# Reshaping a helical minibinder against a MarR family regulator

Target, a bacterial MarR family transcriptional regulator: MEIFNKLIDSSIAYLVGRTSRSIIKRLTKKFSQSGFDVSYEQWSILVHLYRKDGQTQQELSNIAVKDKAAITRLLNVLEKKNIVLRVPDRNDKRSKLVYLTNKAKEFKTELIAIVEELLEEAEQGISSEEINQCKTTLNKIFLNFEQLDQ

Starting binder, 84 residues: MNKEEFKKEFREYMEFILEYVKDQKDKEIRGEILYKALQNNLEEFKLPLKGLEGLLEEFKKKDITLEDLEEIFEKYYEKYLEEQ

Structure prediction before any mutation:
Amino acid sequence: MEIFNKLIDSSIAYLVGRTSRSIIKRLTKKFSQSGFDVSYEQWSILVHLYRKDGQTQQELSNIAVKDKAAITRLLNVLEKKNIVLRVPDRNDKRSKLVYLTNKAKEFKTELIAIVEELLEEAEQGISSEEINQCKTTLNKIFLNFEQLDQ
Amino acid sequence: MNKEEFKKEFREYMEFILEYVKDQKDKEIRGEILYKALQNNLEEFKLPLKGLEGLLEEFKKKDITLEDLEEIFEKYYEKYLEEQ
């Protein structure tokens, strides 16, 4: 019982999970209020494409740390929304390159501004020093798991 | 690789792309796919993408045929050789 209460009350796993859900909930609301029909999961794919267009579905699966089935489902929805398009790779027509549509490129600045507003709200009342220390610690924890999954 | 080999490979890929997009009812999306496919084909042969401006808008507005794409290739390739 005492160990179980510690897992709930103060563990980094619990705190990170609760914070992540709060961020996702807030971001989803901001996208909806701005008229963007984009989920958090879809945004997580779009951010990689805004950084580098023309990636394969396999490359996106690796970068986004999602299985292929999840990537395929998200891309199908994004394609139906005219946010992405897929072009067969000339050298392997079974593979497709994923591109942002012109429509999606037009929304880049607005989507980024919404995310920036979210981050400002999340960091309100917290010093830059504390935020930077938090980022460093979270990245170290992530890298510990990356090394174990090798 | 000579011009005729380039044209044959260009034709084969673009014909496949035309079949791939035949059921796409959104002419703008169909045009964007064709344009990206054209760019990818030229990049594979290390040909410059300069000189393609305006083609995207044409691809969005018209039903592009394989003959149209072959004509575009011929004019593009002639200009490329002149600039060498």

The site centers on the target's strands Leu85–Pro88 and Lys96–Leu100 and their connecting loop, which carries Arg90. Target Asn82, Thr101, Asn102 and Lys105 form a polar rim. The binder's first two helices lie against this surface.

Nothing here is measured: all structures and binding effects are model predictions. Each mutant applies swaps to the current lead, the best binder so far.

## The strands and the Arg90 loop

Mutant 1 combines Y20K, K36Y, N41D and F45M. Binder Tyr20 hydrogen-bonds to the target's Arg86 backbone and rests on Pro88 and Lys96. Binder Lys36 lies against target Tyr99, while Asn41 and Phe45 meet target Arg90. The predicted grip is looser than before. Tyr36 bonds to target Lys105 and Asp41 forms a salt bridge with Arg90, but Lys20 finds no partner and Met45 only grazes Arg90. The lost aromatic packing may outweigh the gains.

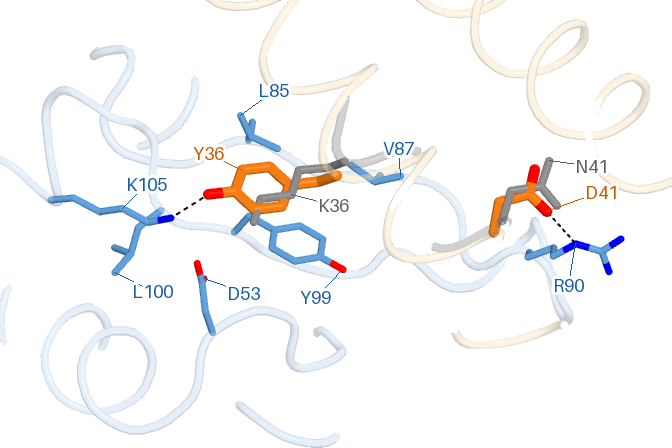
K36Y and N41D near target Arg90, Tyr99 and Lys105, with old side chains gray, new ones orange and target residues blue. Here and below, any dashes link polar atoms that lie close in one sampled model; only those that persist from model to model count as bonds in the text.

Mutant 2 carries E12L, Y13M, A37I and L56A. Binder Tyr13 bonds to the target's Pro88 backbone and leans on Arg90; the other three only brush the target. The modelled interaction is weaker than the current lead's. Ile37 gains packing against target Val87 and Pro88, but Met13 disengages and its helix 1 neighbors lose contacts, suggesting that the helix sits less snugly.

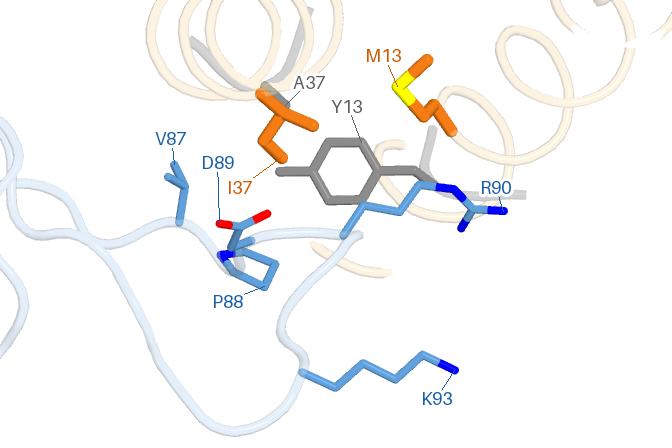
Y13M and A37I beside target Val87, Pro88 and Arg90.

Mutant 3 makes F10V, Y13H, N40R and E44N. In the binder, Phe10 has no lasting target contact, while Tyr13, Asn40 and Glu44 hydrogen-bond to target Pro88, Tyr99 and Asn91, respectively. The model estimates that the swaps diminish binding. His13 still touches target Arg90 and Arg40 reaches target Leu97, but those hydrogen bonds vanish, plausibly loosening the interface.

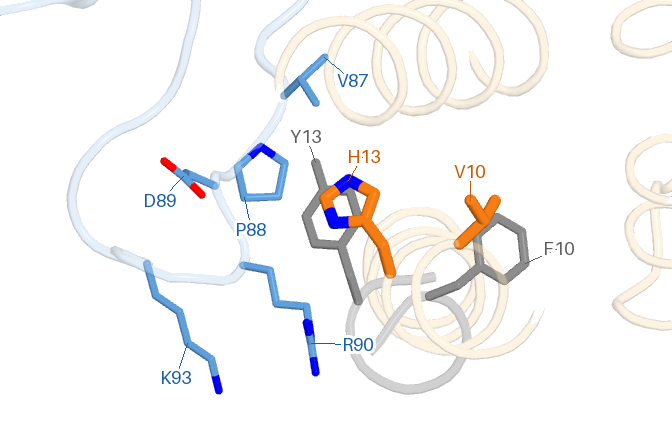
Y13H and F10V with target Pro88, Arg90 and Lys93.

## Helix 2 and the polar rim

Mutant 4 pairs Y13F with E32Q. Binder Tyr13 spans target Pro88 and Arg90; binder Glu32 lies against the target's Leu85, Thr101 and Asn102, bonding to the Asn102 backbone. Should these swaps be adopted, the target is expected to be held about equally tightly. Gln32 keeps that backbone bond. Phe13 loses the bond to Pro88 but still covers Arg90, so the hydroxyl may be dispensable here. The current lead stays.

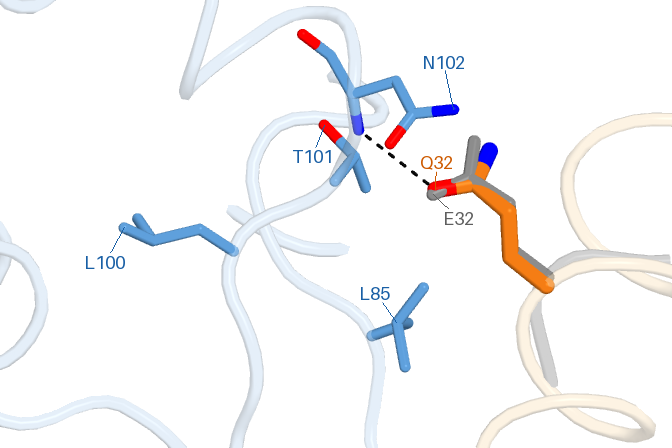
E32Q beside target Leu85, Thr101 and Asn102.

Mutant 5 changes the binder by E32Q and F45N, replacing the same rim glutamate and the ring resting on target Arg90. No net effect on binding is predicted, and neither swap is kept. Gln32 bonds to target Asn82 and binder Lys36 reaches target Val87, perhaps offsetting Asn45's faint contact with Arg90.

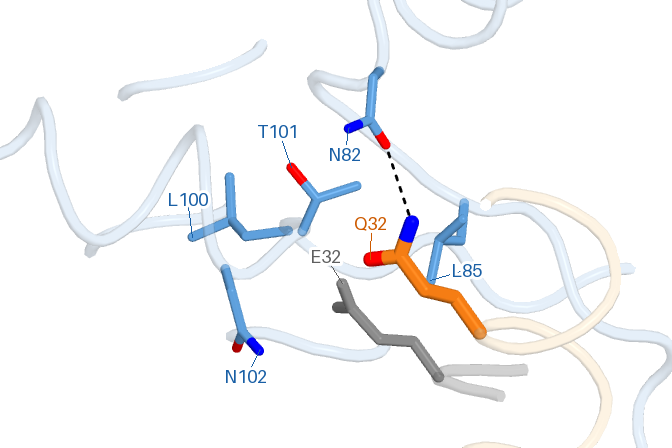
E32Q with target Asn82, Leu85 and Asn102.

Mutant 6 uses E32Q and F45L, again replacing contacts with the target's rim and Arg90. Its computed grip is tighter than before, and it becomes the current lead. Gln32 bonds to target Asn82 and touches Leu85 and Thr101, while binder Leu45 stays against Arg90. Only position 45 differs from mutant 5, so leucine suits it better than asparagine, probably by covering the arginine's aliphatic stem. Neither swap is tested alone against the start.

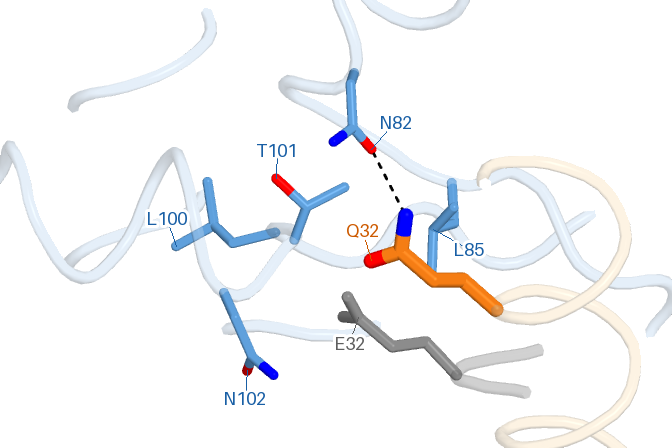
E32Q among target Asn82, Leu85 and Thr101.

Mutant 7 introduces E9D, I29Y, E44H and L45Q. In the current lead, Ile29 touches target Glu79, and Glu9, Glu44 and Leu45 surround target Arg90, with Glu44 also bonding to target Asn91. The binder's predicted interaction is weaker than the lead's. Tyr29 adds a hydrogen bond to Glu79, but Asp9 retains only its salt bridge, His44 loses Asn91 and Gln45 falls out of contact. A poorer enclosure of Arg90 is a likely cause.

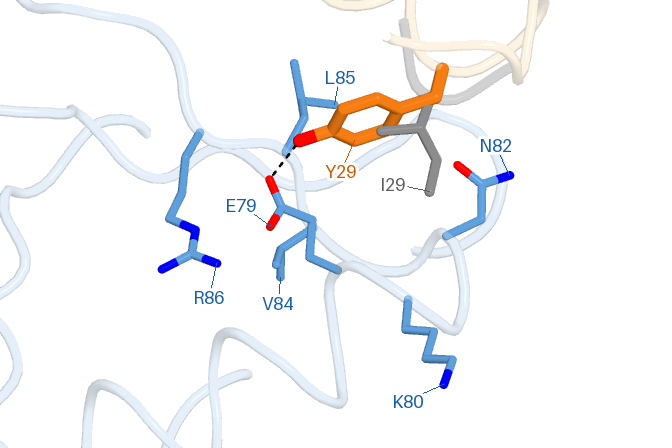
I29Y near target Glu79, Asn82 and Leu85.

## Helix 1 over target Pro88

Mutant 8 brings E9D, E12Y, Y13R and Y20F. Binder Glu9 pairs with target Arg90, Glu12 skims target Lys93, and both tyrosines bond to the target's backbone. The model estimates greatly diminished binding. It cannot place the binder reliably, so contacts offer no explanation, though Arg13 might repel target Arg90.

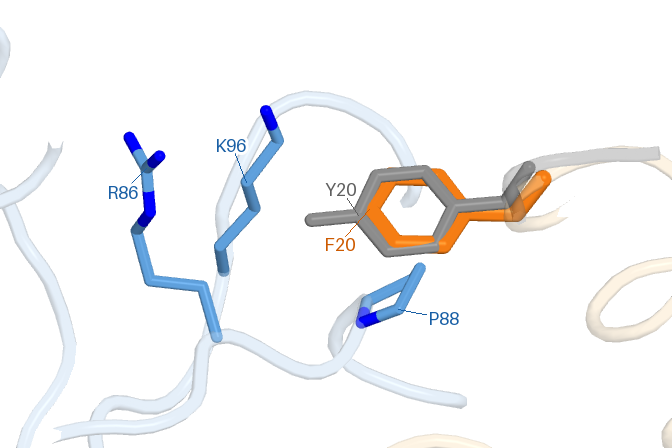
Y20F with target Arg86, Pro88 and Lys96.

Mutant 9 contains Y20D and N41Q. Binder Tyr20 contacts target Arg86, Pro88 and Lys96, and binder Asn41 bonds to target Arg90. With these swaps, the target is expected to be held more weakly. Gln41 keeps a bond to Arg90, and Asp20 forms a salt bridge with Lys96 but loses the Arg86 backbone. The charge pair seems a poor substitute for tyrosine's reach and broad ring.

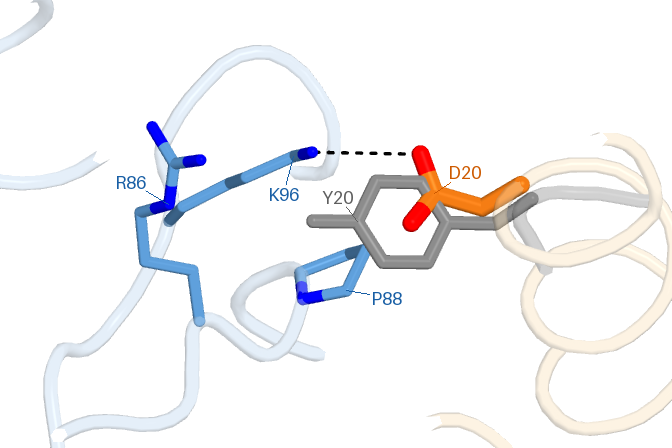
Y20D beside target Arg86, Pro88 and Lys96.

Mutant 10 alters the binder by E9Q and I17V, where Glu9 salt-bridges target Arg90 and Ile17 touches target Pro88. Essentially no change in modelled binding follows, so the current lead stands. Gln9 still hydrogen-bonds to Arg90. Val17 loses Pro88, but binder Tyr13 now packs there and may compensate.

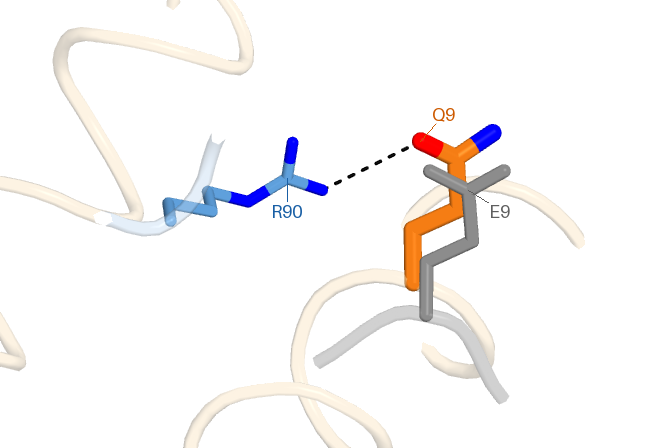
E9Q next to target Arg90.

Mutant 11 combines F10N, Y20F, N41D and L45A. Binder Phe10 is off the interface, Tyr20 bonds to target Arg86, and Asn41 and Leu45 flank target Arg90. The predicted grip is far looser than before. Asp41 gains a salt bridge, but Phe20 keeps only its packing and Ala45 falls short of Arg90. Those losses probably contribute, and polar Asn10 might also unsettle the binder's fold.

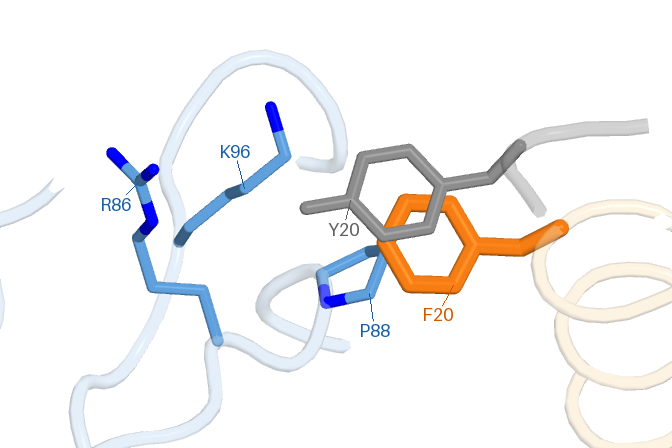
Y20F against target Arg86, Pro88 and Lys96.

Mutant 12 carries Y13F, Y20L, Q32E and K36R. The binder's tyrosines bond to the target's backbone, Gln32 bonds to target Asn82, and Lys36 lies on target Val87 and Tyr99. The computed interaction is much weaker than the current lead's. No dependable arrangement emerges, so blaming the removal of both tyrosine hydroxyls remains a guess.

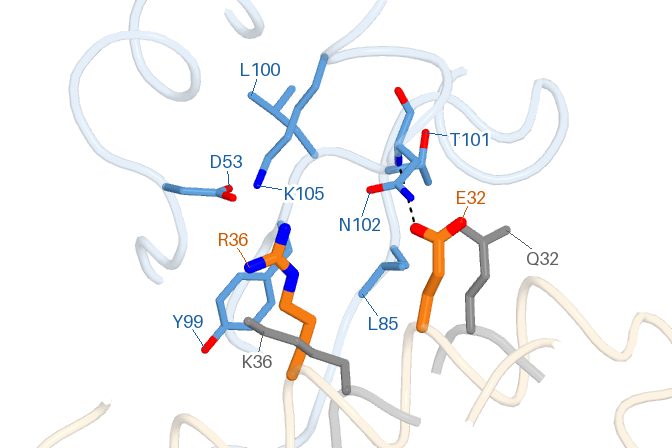
Q32E and K36R with target Leu85, Tyr99, Asn102 and Lys105.

Mutant 13 makes F16L and I17Y. Both original binder residues touch target Pro88, and Phe16 also meets target Lys93. The model estimates that binding drops sharply. The binder's position becomes uncertain, leaving no contacts to interpret; shrinking one side chain while enlarging its neighbor may spoil the fit around the proline.

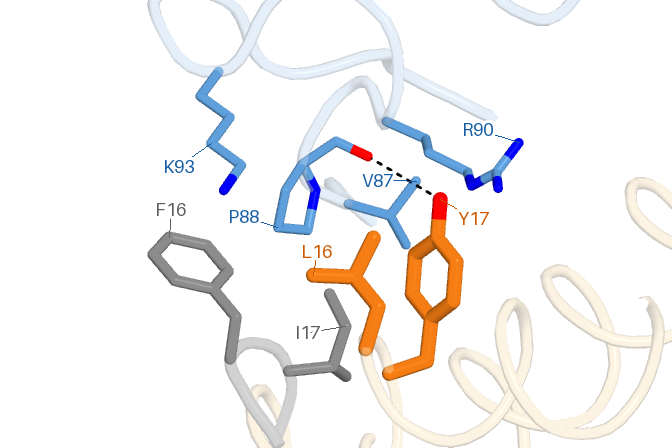
I17Y and F16L around target Val87, Pro88 and Lys93.

## The target's Leu85, Tyr99 and Asn102 patch

Mutant 14 introduces E28P, I29R, Q32N and I33V. Binder Glu28 and Gln32 bond to target Asn82, while Ile29 and Ile33 touch target Glu79 and Leu85, respectively. If adopted, these swaps are predicted to leave the target far more weakly held. The complex is too uncertain to read. Proline could disturb helix 2, and the shorter Asn32 and Val33 might miss their partners.

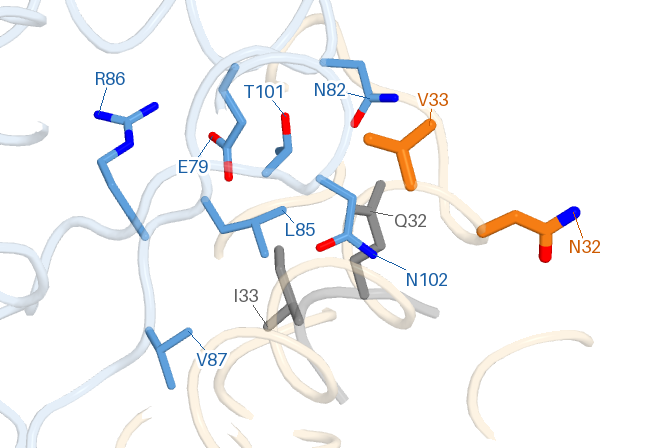
I33V and Q32N, overlaid on the earlier design's pose, near target Asn82, Leu85 and Thr101.

Mutant 15 changes the binder by K36H, K46G, K60E and E83N. Of the original residues, only Lys36 steadily touches the target, at Val87 and Tyr99. What follows is a predicted enhancement of binding, and all four swaps enter the current lead. His36 stays on Tyr99, and Glu60 reaches from helix 3 to bond with target Asn102. Binder Ile33 picks up Val87, while binder Asn40 trades its Tyr99 bond for the target's Arg90 backbone and Leu97. The new contacts and less positive charge near a basic surface may both help, but no swap is isolated.

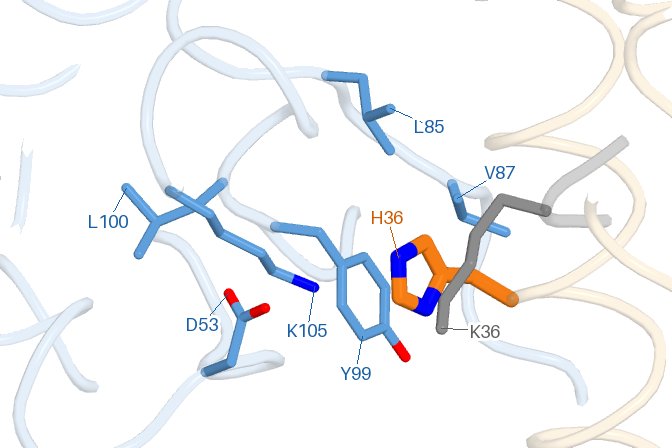
K36H beside target Val87, Tyr99 and Lys105.

Mutant 16 pairs Q32Y with E60A. In the current lead, Gln32 and Glu60 both hydrogen-bond to target Asn102. The modelled grip is looser than before. Tyr32 still rests on target Leu85 and Asn102, but Ala60 makes no contact and the hydrogen bonds disappear, suggesting that bulk cannot replace polar pairing here.

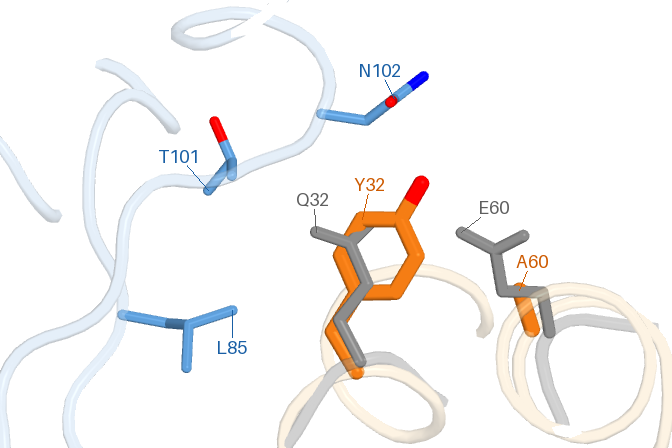
Q32Y and E60A with target Leu85, Thr101 and Asn102.

## The whole interface

The best design is mutant 15, which carries E32Q, K36H, F45L, K46G, K60E and E83N and is predicted to bind far better than the start.

Final binder: MNKEEFKKEFREYMEFILEYVKDQKDKEIRGQILYHALQNNLEELGLPLKGLEGLLEEFEKKDITLEDLEEIFEKYYEKYLENQ

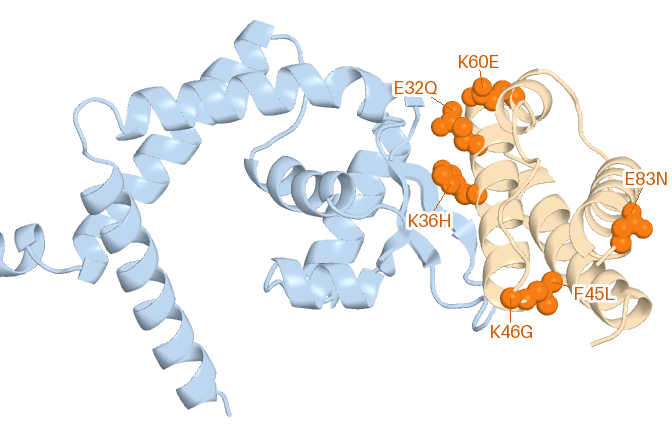
The final complex, with the target pale blue, the binder pale orange and side chains that differ from the start as orange spheres.

The predictions favor a helix 1 that wraps target Pro88 with Tyr13, Phe16, Ile17 and Tyr20. Binder Tyr20 supplies both ring packing and a backbone hydrogen bond, and every mutant replacing it fares worse, though always alongside other swaps. Phenylalanine at 13 and valine at 17 appear tolerable.

Around target Arg90, they favor hydrogen-bonding side chains at binder positions 9, 40, 41 and 44, with leucine at 45 for nonpolar cover. A charge at 9 seems optional. Toward the rim, they favor binder Ile33 on target Leu85 and Val87, binder His36 on target Tyr99, and polar Gln32 and Glu60 bonding to target Asn102.

The patterns to avoid, all inferred from combined swaps, are trading aromatic packing or backbone bonds for salt bridges, rearranging the bulk at binder positions 16 and 17, putting proline into helix 2, and stripping the rim of its hydrogen-bond partners.